Mutating a nanobody against Thermanaerothrix chorismate mutase

The target is chorismate mutase from Thermanaerothrix: MSLIAIRGAITCDENSTAAILDATRQLMSALIDKNHLDPNHVISIIFSATPDLNAAYPAQAVRQMGWSQVPMLCLQEMYVTESLPRCLRVLIHYEATSPLSPCHVYLGDAQSLRPDWAHMNK

The starting binder is a 118-residue nanobody: QVQLVETGGGLVQAGGSLRLSCATSGFTIRLYAMGWYRQAPGKERELVASIDFFGDTNYADSVKGRFTISRDNAKNTISLEMNSLKPDDTAVYYCNIIEATGSEYDNWGQGTQVTVSS

Folding the sequences together gives this model.
């Protein structure tokens, strides 16, 4: 058993309930699929949204996926000037049954938040 | 636009079987927990079967062992196989997401009538 943290981010096209929940479902499904998450081993999920996204709680999308038992918190992301707008971020605390390298997921314009791996190849 | 179309109902004798189908459009059912509900005259709509994102199913005690929910993500359809039907199963059957009430999915199809004669 090992404790790991898994990160993700996605951008929304607009500040609407549908857009926020659709973006959240896309991000969560990708995180679940790429990390093979067992819902019974998730300790907590923490969402943040930039101030320009306030039409819905991202946690509602997780409940609509049928995953209502996990402890969740939805936060407003710290305001930083000129930062990436309309961005949803997630942090998952997970208890893995075997050693696991987390697969972090960055979708939409949030791909700019992904570490630059290009300098790892000559 | 979200649409939910229930089919497959009809009149059967007690002990018989039916298979209901729900054609969905306007959303990707793979990303939701989906359910079959039923509503008998004068009663509240009740959830009888569900299937979540992970494929885990749950059933009301009154139908457990007799009903089977399934989902075809490629066809965007949900099905309910009903066996050993009883007169108490008589109702209009509906499909929708779980937690549809109070959300943007608080719209229901016309349902499909199931009538079980004794």
């Amino acid at each position: 058993m090992s404790l790991i943290a898994i990160r993700g981010a996605i951008t929304c096209d607009e500040n609407s309930t549908a857009a926020i929940l659709d973006a959240t479902r896309q991000l969560m499904s990708a995180l679940i699929d790429k990390n093979h998450l067992d819902p019974n081993h998730v300790i907590s999920i923490i969402f943040s949204a930039t101030p320009d996204l306030n039409a819905a709680y991202p946690a509602q999308a997780v409940r609509q996926m049928g995953w209502s038992q996990v402890p969740m918190l939805c936060l407003q992301e710290m305001y930083v000037t000129e930062s990436l707008p309309r961005c949803l971020r997630v942090l998952i605390h997970y208890e893995a049954t075997s050693p696991l390298s987390p697969c972090h997921v960055y979708l939409g314009d949030a791909q700019s938040l992904r570490p630059d791996w290009a300098h790892m190849n000559k | 636009q979200v649409q939910l179309v229930e089919t497959g109902g009809g009149l059967v004798q007690a002990g018989g079987s039916l298979r209901l189908s729900c054609a969905t459009s306007g959303f990707t059912i793979r990303l939701y927990a989906m359910g079959w509900y039923r509503q008998a005259p004068g009663k509240e709509r009740e959830l009888v079967a569900s299937i979540d994102f992970f494929g885990d199913t749950n059933y009301a005690d009154s139908v457990k062992g007799r009903f089977t929910i399934s989902r075809d993500n490629a066809k965007n359809t949900i099905s309910l196989e009903m066996n050993s039907l009883k007169p108490d199963d008589t109702a209009v059957y509906y499909c929708n997401i779980i937690e549809a009430t109070g959300s943007e999915y608080d719209n229901w199809g016309q349902g499909t009538q199931v009538t079980v004669s004794s």

The site comprises helical target residues, including Ala18, Arg25, Ser29, Ile32, Asp33, Gln64 and Met65, and loop residues such as Pro39, Gly66 and Trp67. Numbering is sequential along each chain and follows no antibody scheme. Every structure and effect described here is computed, and none has been confirmed by experiment.

At the start, the nanobody's CDR1 sets Arg30 against target Asp33, Leu31 and Tyr32 against target Arg25, and the Ala33 backbone against target Gln64. From CDR2, Phe53 lies on the target's Ser29, Ile32 and Met65, and Phe54 on its Ile32, Pro39 and Trp67. From CDR3, Ile97, Glu99 and Glu104 touch target Gln64, Arg63 and Ala18, respectively. All mutations are in the nanobody, and each candidate is built on the running best and compared with it.

The p.Asp52Asn variant is predicted to bind more strongly than the starting design. In CDR2, Asp52 only grazes target Met65 and Gly66, whereas Asn52 settles against Gly66 and hydrogen bonds to its backbone. An amide can donate a hydrogen bond where a carboxylate cannot, and costs less to shield from water, which may explain the gain. This candidate becomes the running best.

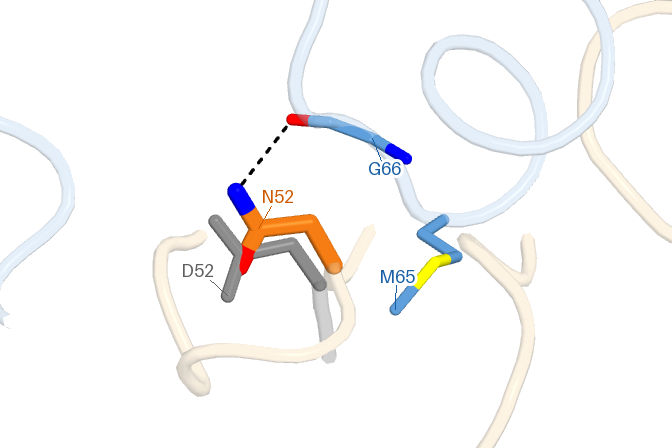
The p.Asp52Asn mutation beside target Met65 and Gly66, with the old side chain gray, the new one orange and target residues blue. In every panel, a dashed line is a polar contact in that particular model; the description keeps to bonds found in a majority of the models.

Against the target, p.Tyr32Ser + p.Phe53Lys makes for a much worse predicted binder, with no reliable placement. The running best has Tyr32 hydrogen bonded to target Arg25, and Phe53 on the patch around target Ile32 and Met65. Removing both rings and bringing a charge to a largely nonpolar surface could each do harm, and I cannot separate the two.

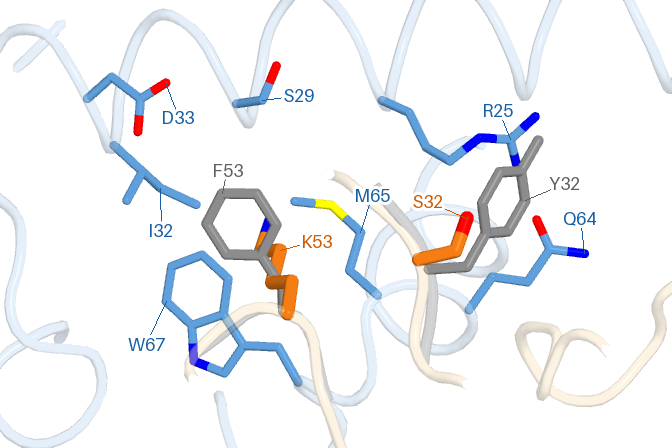
The p.Tyr32Ser + p.Phe53Lys variant laid onto the earlier pose, near target Arg25, Ile32 and Met65.

Predicted binding after p.Arg30Tyr is weaker. Arg30 forms a salt bridge with target Asp33, while the tyrosine merely brushes target Ser29. A neutral ring apparently offers little in exchange for the charge pair.

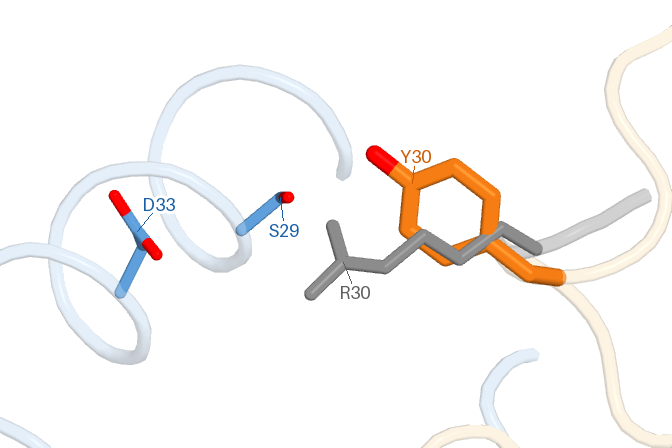
The p.Arg30Tyr mutation with target Ser29 and Asp33.

The p.Arg30Ser + p.Phe53Arg variant is expected to bind far more weakly than the running best, and its position on the target is uncertain. Serine cannot make the salt bridge to target Asp33, and arginine seems an awkward substitute for a phenyl ring on target Ile32 and Met65. Having an arginine elsewhere in the interface does not rescue this pair.

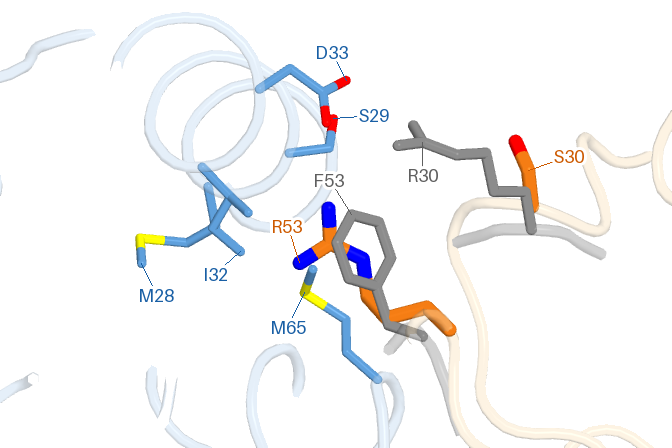
The p.Arg30Ser + p.Phe53Arg variant laid onto the earlier pose, near target Ser29, Ile32, Asp33 and Met65.

The p.Arg30His mutation makes for a worse binder in the prediction. His30 finds no lasting partner in place of target Asp33, and the nanobody's Phe53 also loses touch with target Ser29. Histidine is shorter than arginine and mostly uncharged at neutral pH, so it probably lacks both the reach and the charge.

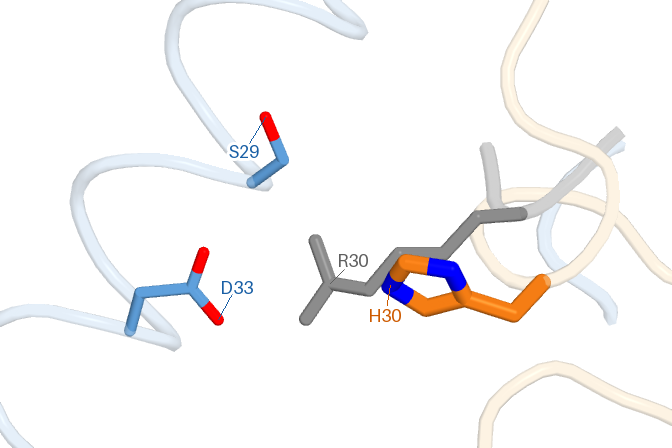
The p.Arg30His mutation with target Ser29 and Asp33.

Binding after p.Tyr32Phe + p.Asp56Glu is predicted to be stronger. Phe32 gives up the tyrosine's hydrogen bond to target Arg25 but still rests against that residue, and now meets target Gln64 too. In CDR2, Glu56 just reaches target Pro39, where Asp56 has no steady partner. The gain comes even though Ile97 leaves target Gln64 and Glu99 loses a salt bridge that the running best makes to target Arg63. The hydroxyl looks dispensable, though either mutation could be responsible, and both are carried forward.

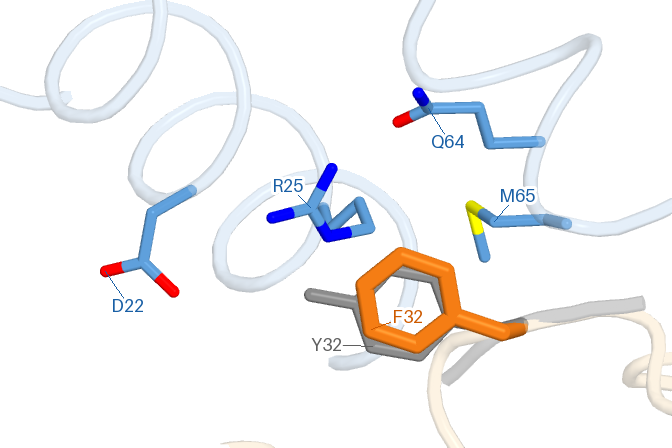
The p.Tyr32Phe mutation among target Asp22, Arg25, Gln64 and Met65.

The p.Phe53Thr + p.Phe54Leu variant is predicted to show much weaker binding than the running best. Thr53 keeps only its side-chain contact with target Met65, and Leu54 only target Pro39, so neither covers target Ile32. The nanobody's Arg30 and Asn52 lose their partners as well, and renewed CDR3 contacts with target Arg63 and Gln64 do not compensate. I suspect the smaller side chains leave the patch underfilled and loosen the neighboring interactions.

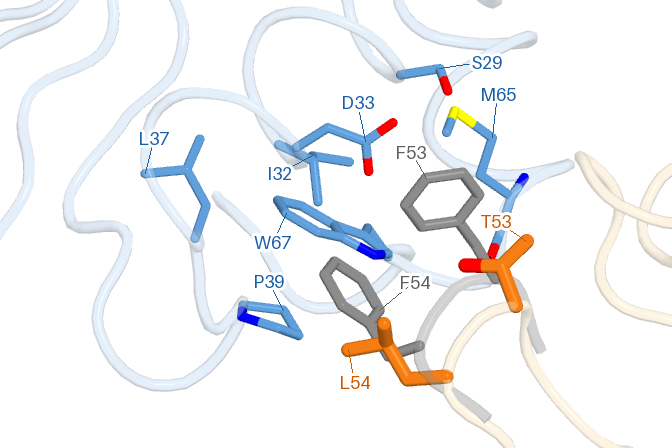
The p.Phe53Thr + p.Phe54Leu mutations with target Ile32, Pro39, Met65 and Trp67.

Against the target, p.Arg30Thr is expected to make a poorer binder. The short, neutral threonine holds no steady contact, so the bridge to target Asp33 is gone again. Ile97 and Glu99 pick up contacts around target Arg63 and Gln64, but these seem to be worth less.

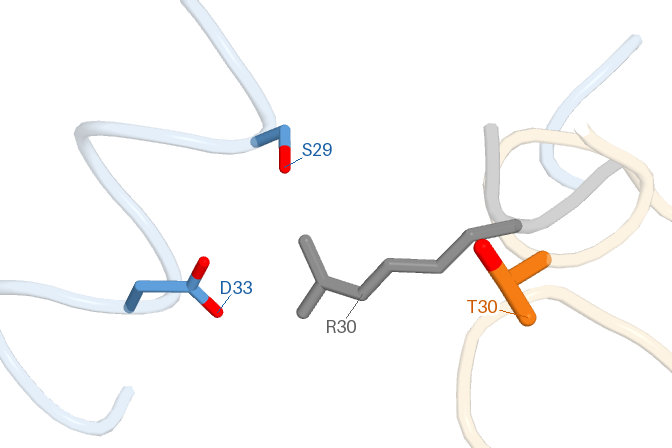
The p.Arg30Thr mutation with target Ser29 and Asp33.

Computed binding after p.Phe32Asp is far weaker, and the nanobody cannot be placed with confidence. Phe32 lies against target Arg25 and Gln64. One might expect aspartate to pair with that arginine, but this single mutation suggests that the position needs the broad surface that tyrosine and phenylalanine share.

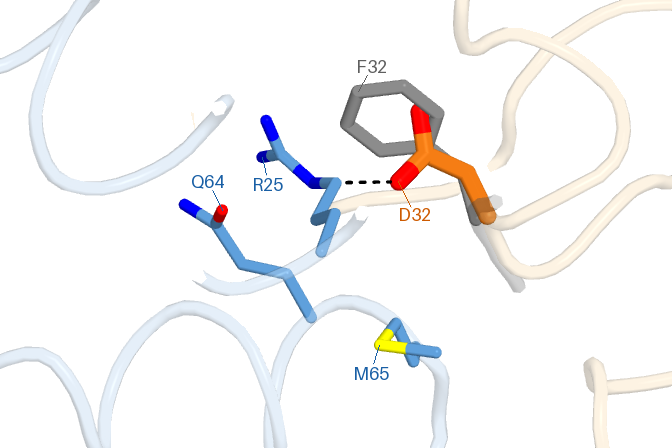
The p.Phe32Asp mutation with target Arg25, Gln64 and Met65.

The p.Arg30Asp + p.Leu31Phe variant falls far below the running best in predicted binding. Asp30 has no steady contact and replaces the partner of target Asp33 with a like charge, while Phe31 rests on target Ser29 instead of leucine's partner, Arg25. Ile97 and Glu99 gain contacts, but Asn52 loses its hydrogen bond and Phe53 comes off target Ser29. Charge reversal is a plausible cause, though the added bulk at 31 may contribute.

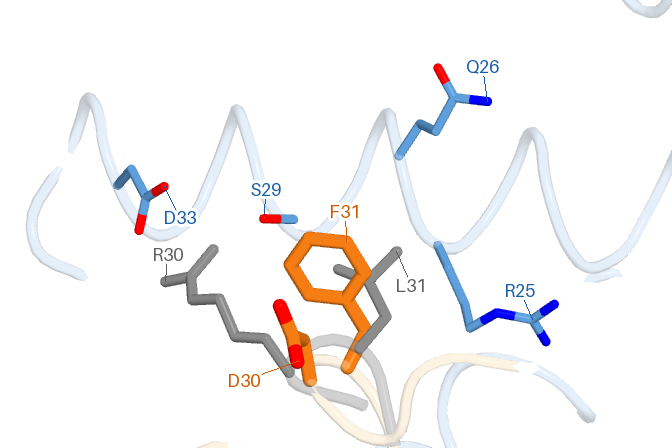
The p.Arg30Asp + p.Leu31Phe mutations with target Arg25, Ser29 and Asp33.

The pair p.Phe54Tyr + p.Tyr105Phe makes for a much worse modelled binder. Tyr54 retains target Pro39 but loses target Ile32 and Trp67, while CDR3 position 105 skims target Arg25 and Gln64 with either ring. The neighbors rearrange: Arg30 and Leu31 pick up target Ser29, Phe53 trades it for target Trp67, and Asn52 loses its hydrogen bond. A hydroxyl at 54 may fit this nonpolar corner poorly, but the hydroxyl removed at 105 could also matter.

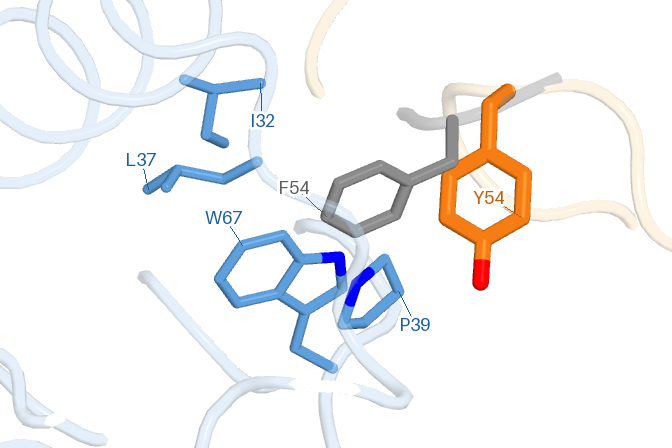
The p.Phe54Tyr mutation with target Ile32, Leu37, Pro39 and Trp67.

Binding after p.Glu104Phe is predicted to be weaker. In the running best, this CDR3 glutamate hardly reaches target Thr17 and Ala18, whereas the phenylalanine sits against both. The contacts do not explain the loss, and closer contact is evidently no guarantee of improvement.

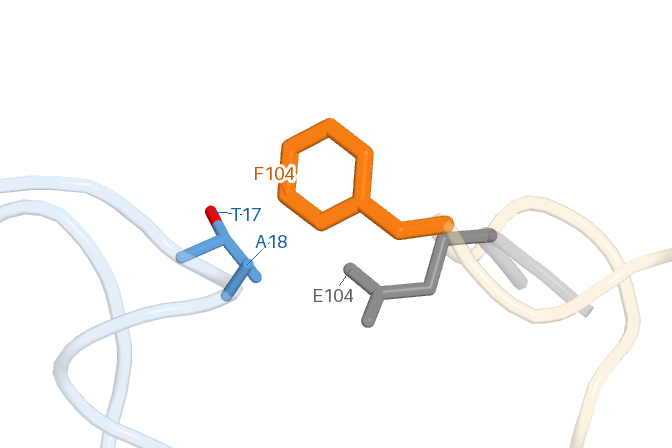
The p.Glu104Phe mutation with target Thr17 and Ala18.

The p.Ala33Pro variant is expected to bind far less well than the running best, and no dependable arrangement of the complex emerges. Ala33 shares a main-chain hydrogen bond with target Gln64. Proline has no amide hydrogen and restricts the backbone, so it may break that bond or crowd this close approach.

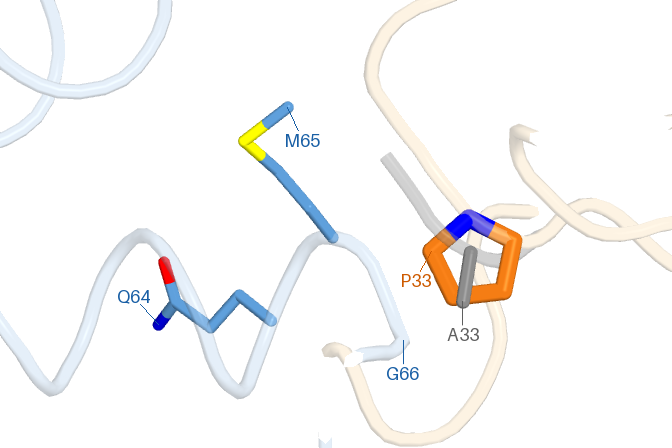
The p.Ala33Pro mutation with target Gln64, Met65 and Gly66.

Against the target, p.Ala33Tyr + p.Phe54Ile makes for a far poorer predicted binder, again without a trustworthy pose. Tyrosine adds bulk where the nanobody's backbone meets target Gln64, and isoleucine takes away the ring that spans target Ile32, Pro39 and Trp67. Either could account for the result.

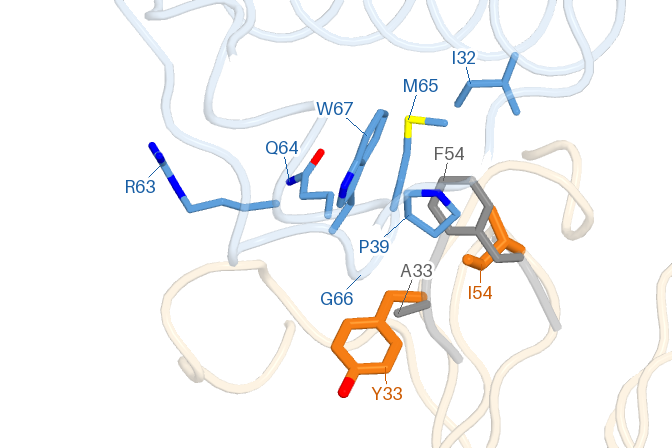
The p.Ala33Tyr + p.Phe54Ile variant laid onto the earlier pose, near target Ile32, Pro39, Gln64 and Trp67.

Expected binding after p.Ile29Val + p.Glu99Gly is stronger. Neither position, in CDR1 and CDR3 respectively, has a steady target contact before or after, so contacts offer no explanation. Smaller side chains might let the loops settle differently, but that is conjecture. Both mutations join the running best.

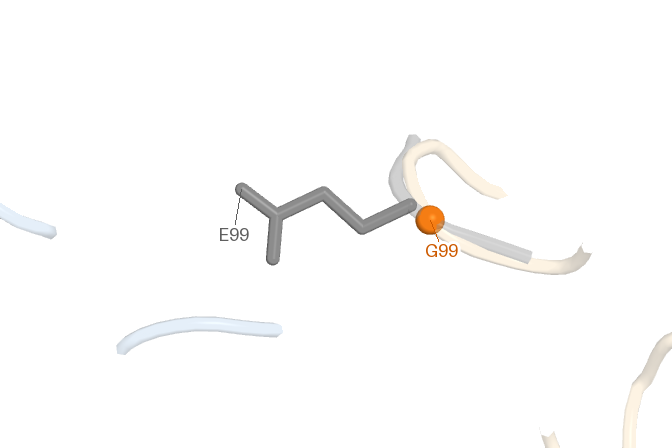
The p.Glu99Gly mutation, with no target residue close enough to be drawn.

The p.Phe32Ser + p.Phe54Val variant is predicted to show far weaker binding than the running best, with its placement left unresolved. It removes the ring against target Arg25 and Gln64 together with the ring against target Ile32, Pro39 and Trp67. Serine and valine are probably too small to cover those surfaces, although their separate costs are unknown.

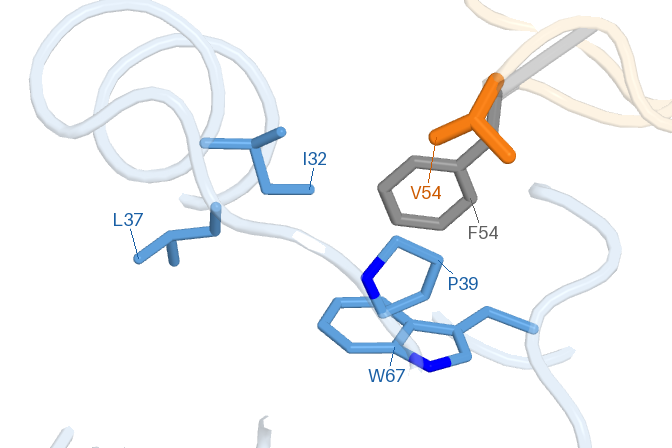
The p.Phe54Val mutation laid onto the earlier pose, near target Ile32, Leu37, Pro39 and Trp67.

The combination p.Ala33Tyr + p.Phe54Met makes for a much worse binder in the prediction, and it too has no settled pose. Flexible methionine might be expected to suit the nonpolar surface of target Ile32, Pro39 and Trp67, yet the pair fares badly, as it does with isoleucine. Both candidates carry Tyr33 beside target Gln64, so crowding there could mask any difference at 54.

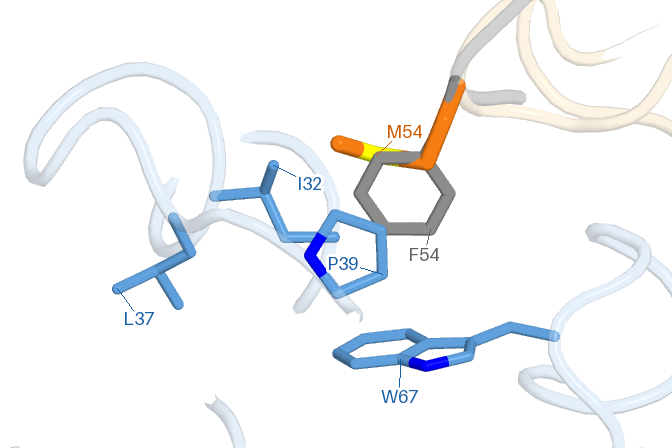
The p.Phe54Met mutation laid onto the earlier pose, near target Ile32, Leu37, Pro39 and Trp67.

The best design overall carries p.Ile29Val + p.Tyr32Phe + p.Asp52Asn + p.Asp56Glu + p.Glu99Gly. It is predicted to bind far better than the start, and its modelled interface is a confident one. Its sequence is: QVQLVETGGGLVQAGGSLRLSCATSGFTVRLFAMGWYRQAPGKERELVASINFFGETNYADSVKGRFTISRDNAKNTISLEMNSLKPDDTAVYYCNIIGATGSEYDNWGQGTQVTVSS

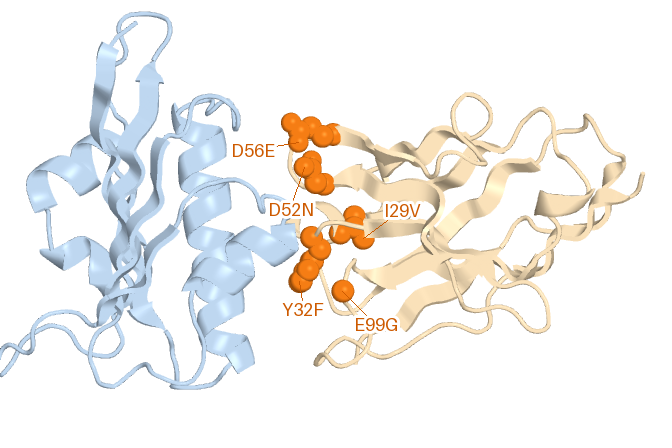
The whole final complex, with the target pale blue, the nanobody pale orange and the side chains that differ from the start as orange spheres.

For this target, the predictions favor an interface carried mainly by CDR1 and CDR2. They favor a long, positive arginine at nanobody position 30 for target Asp33, an aromatic ring at 32 against target Arg25 and Gln64, and a small residue at 33 whose backbone can bond to target Gln64. In CDR2 they favor a neutral amide at 52 for the backbone of target Gly66, and phenylalanines at 53 and 54 over target Ile32, Pro39, Met65 and Trp67, with a main-chain hydrogen bond from 53 to Met65. The evidence for those two rings comes only from paired mutations. In CDR3, Tyr105 hydrogen bonds to target Arg25 in the final model, though its worth is never tested alone.

The predictions argue against neutral or acidic replacements at 30, aspartate at 32, proline at 33 and phenylalanine at 104. Less directly, they discourage bulk at 33 and smaller or more polar side chains at 53 and 54. They also give little reason to pursue CDR3 contacts with target Arg63 at the expense of the CDR1 and CDR2 interactions.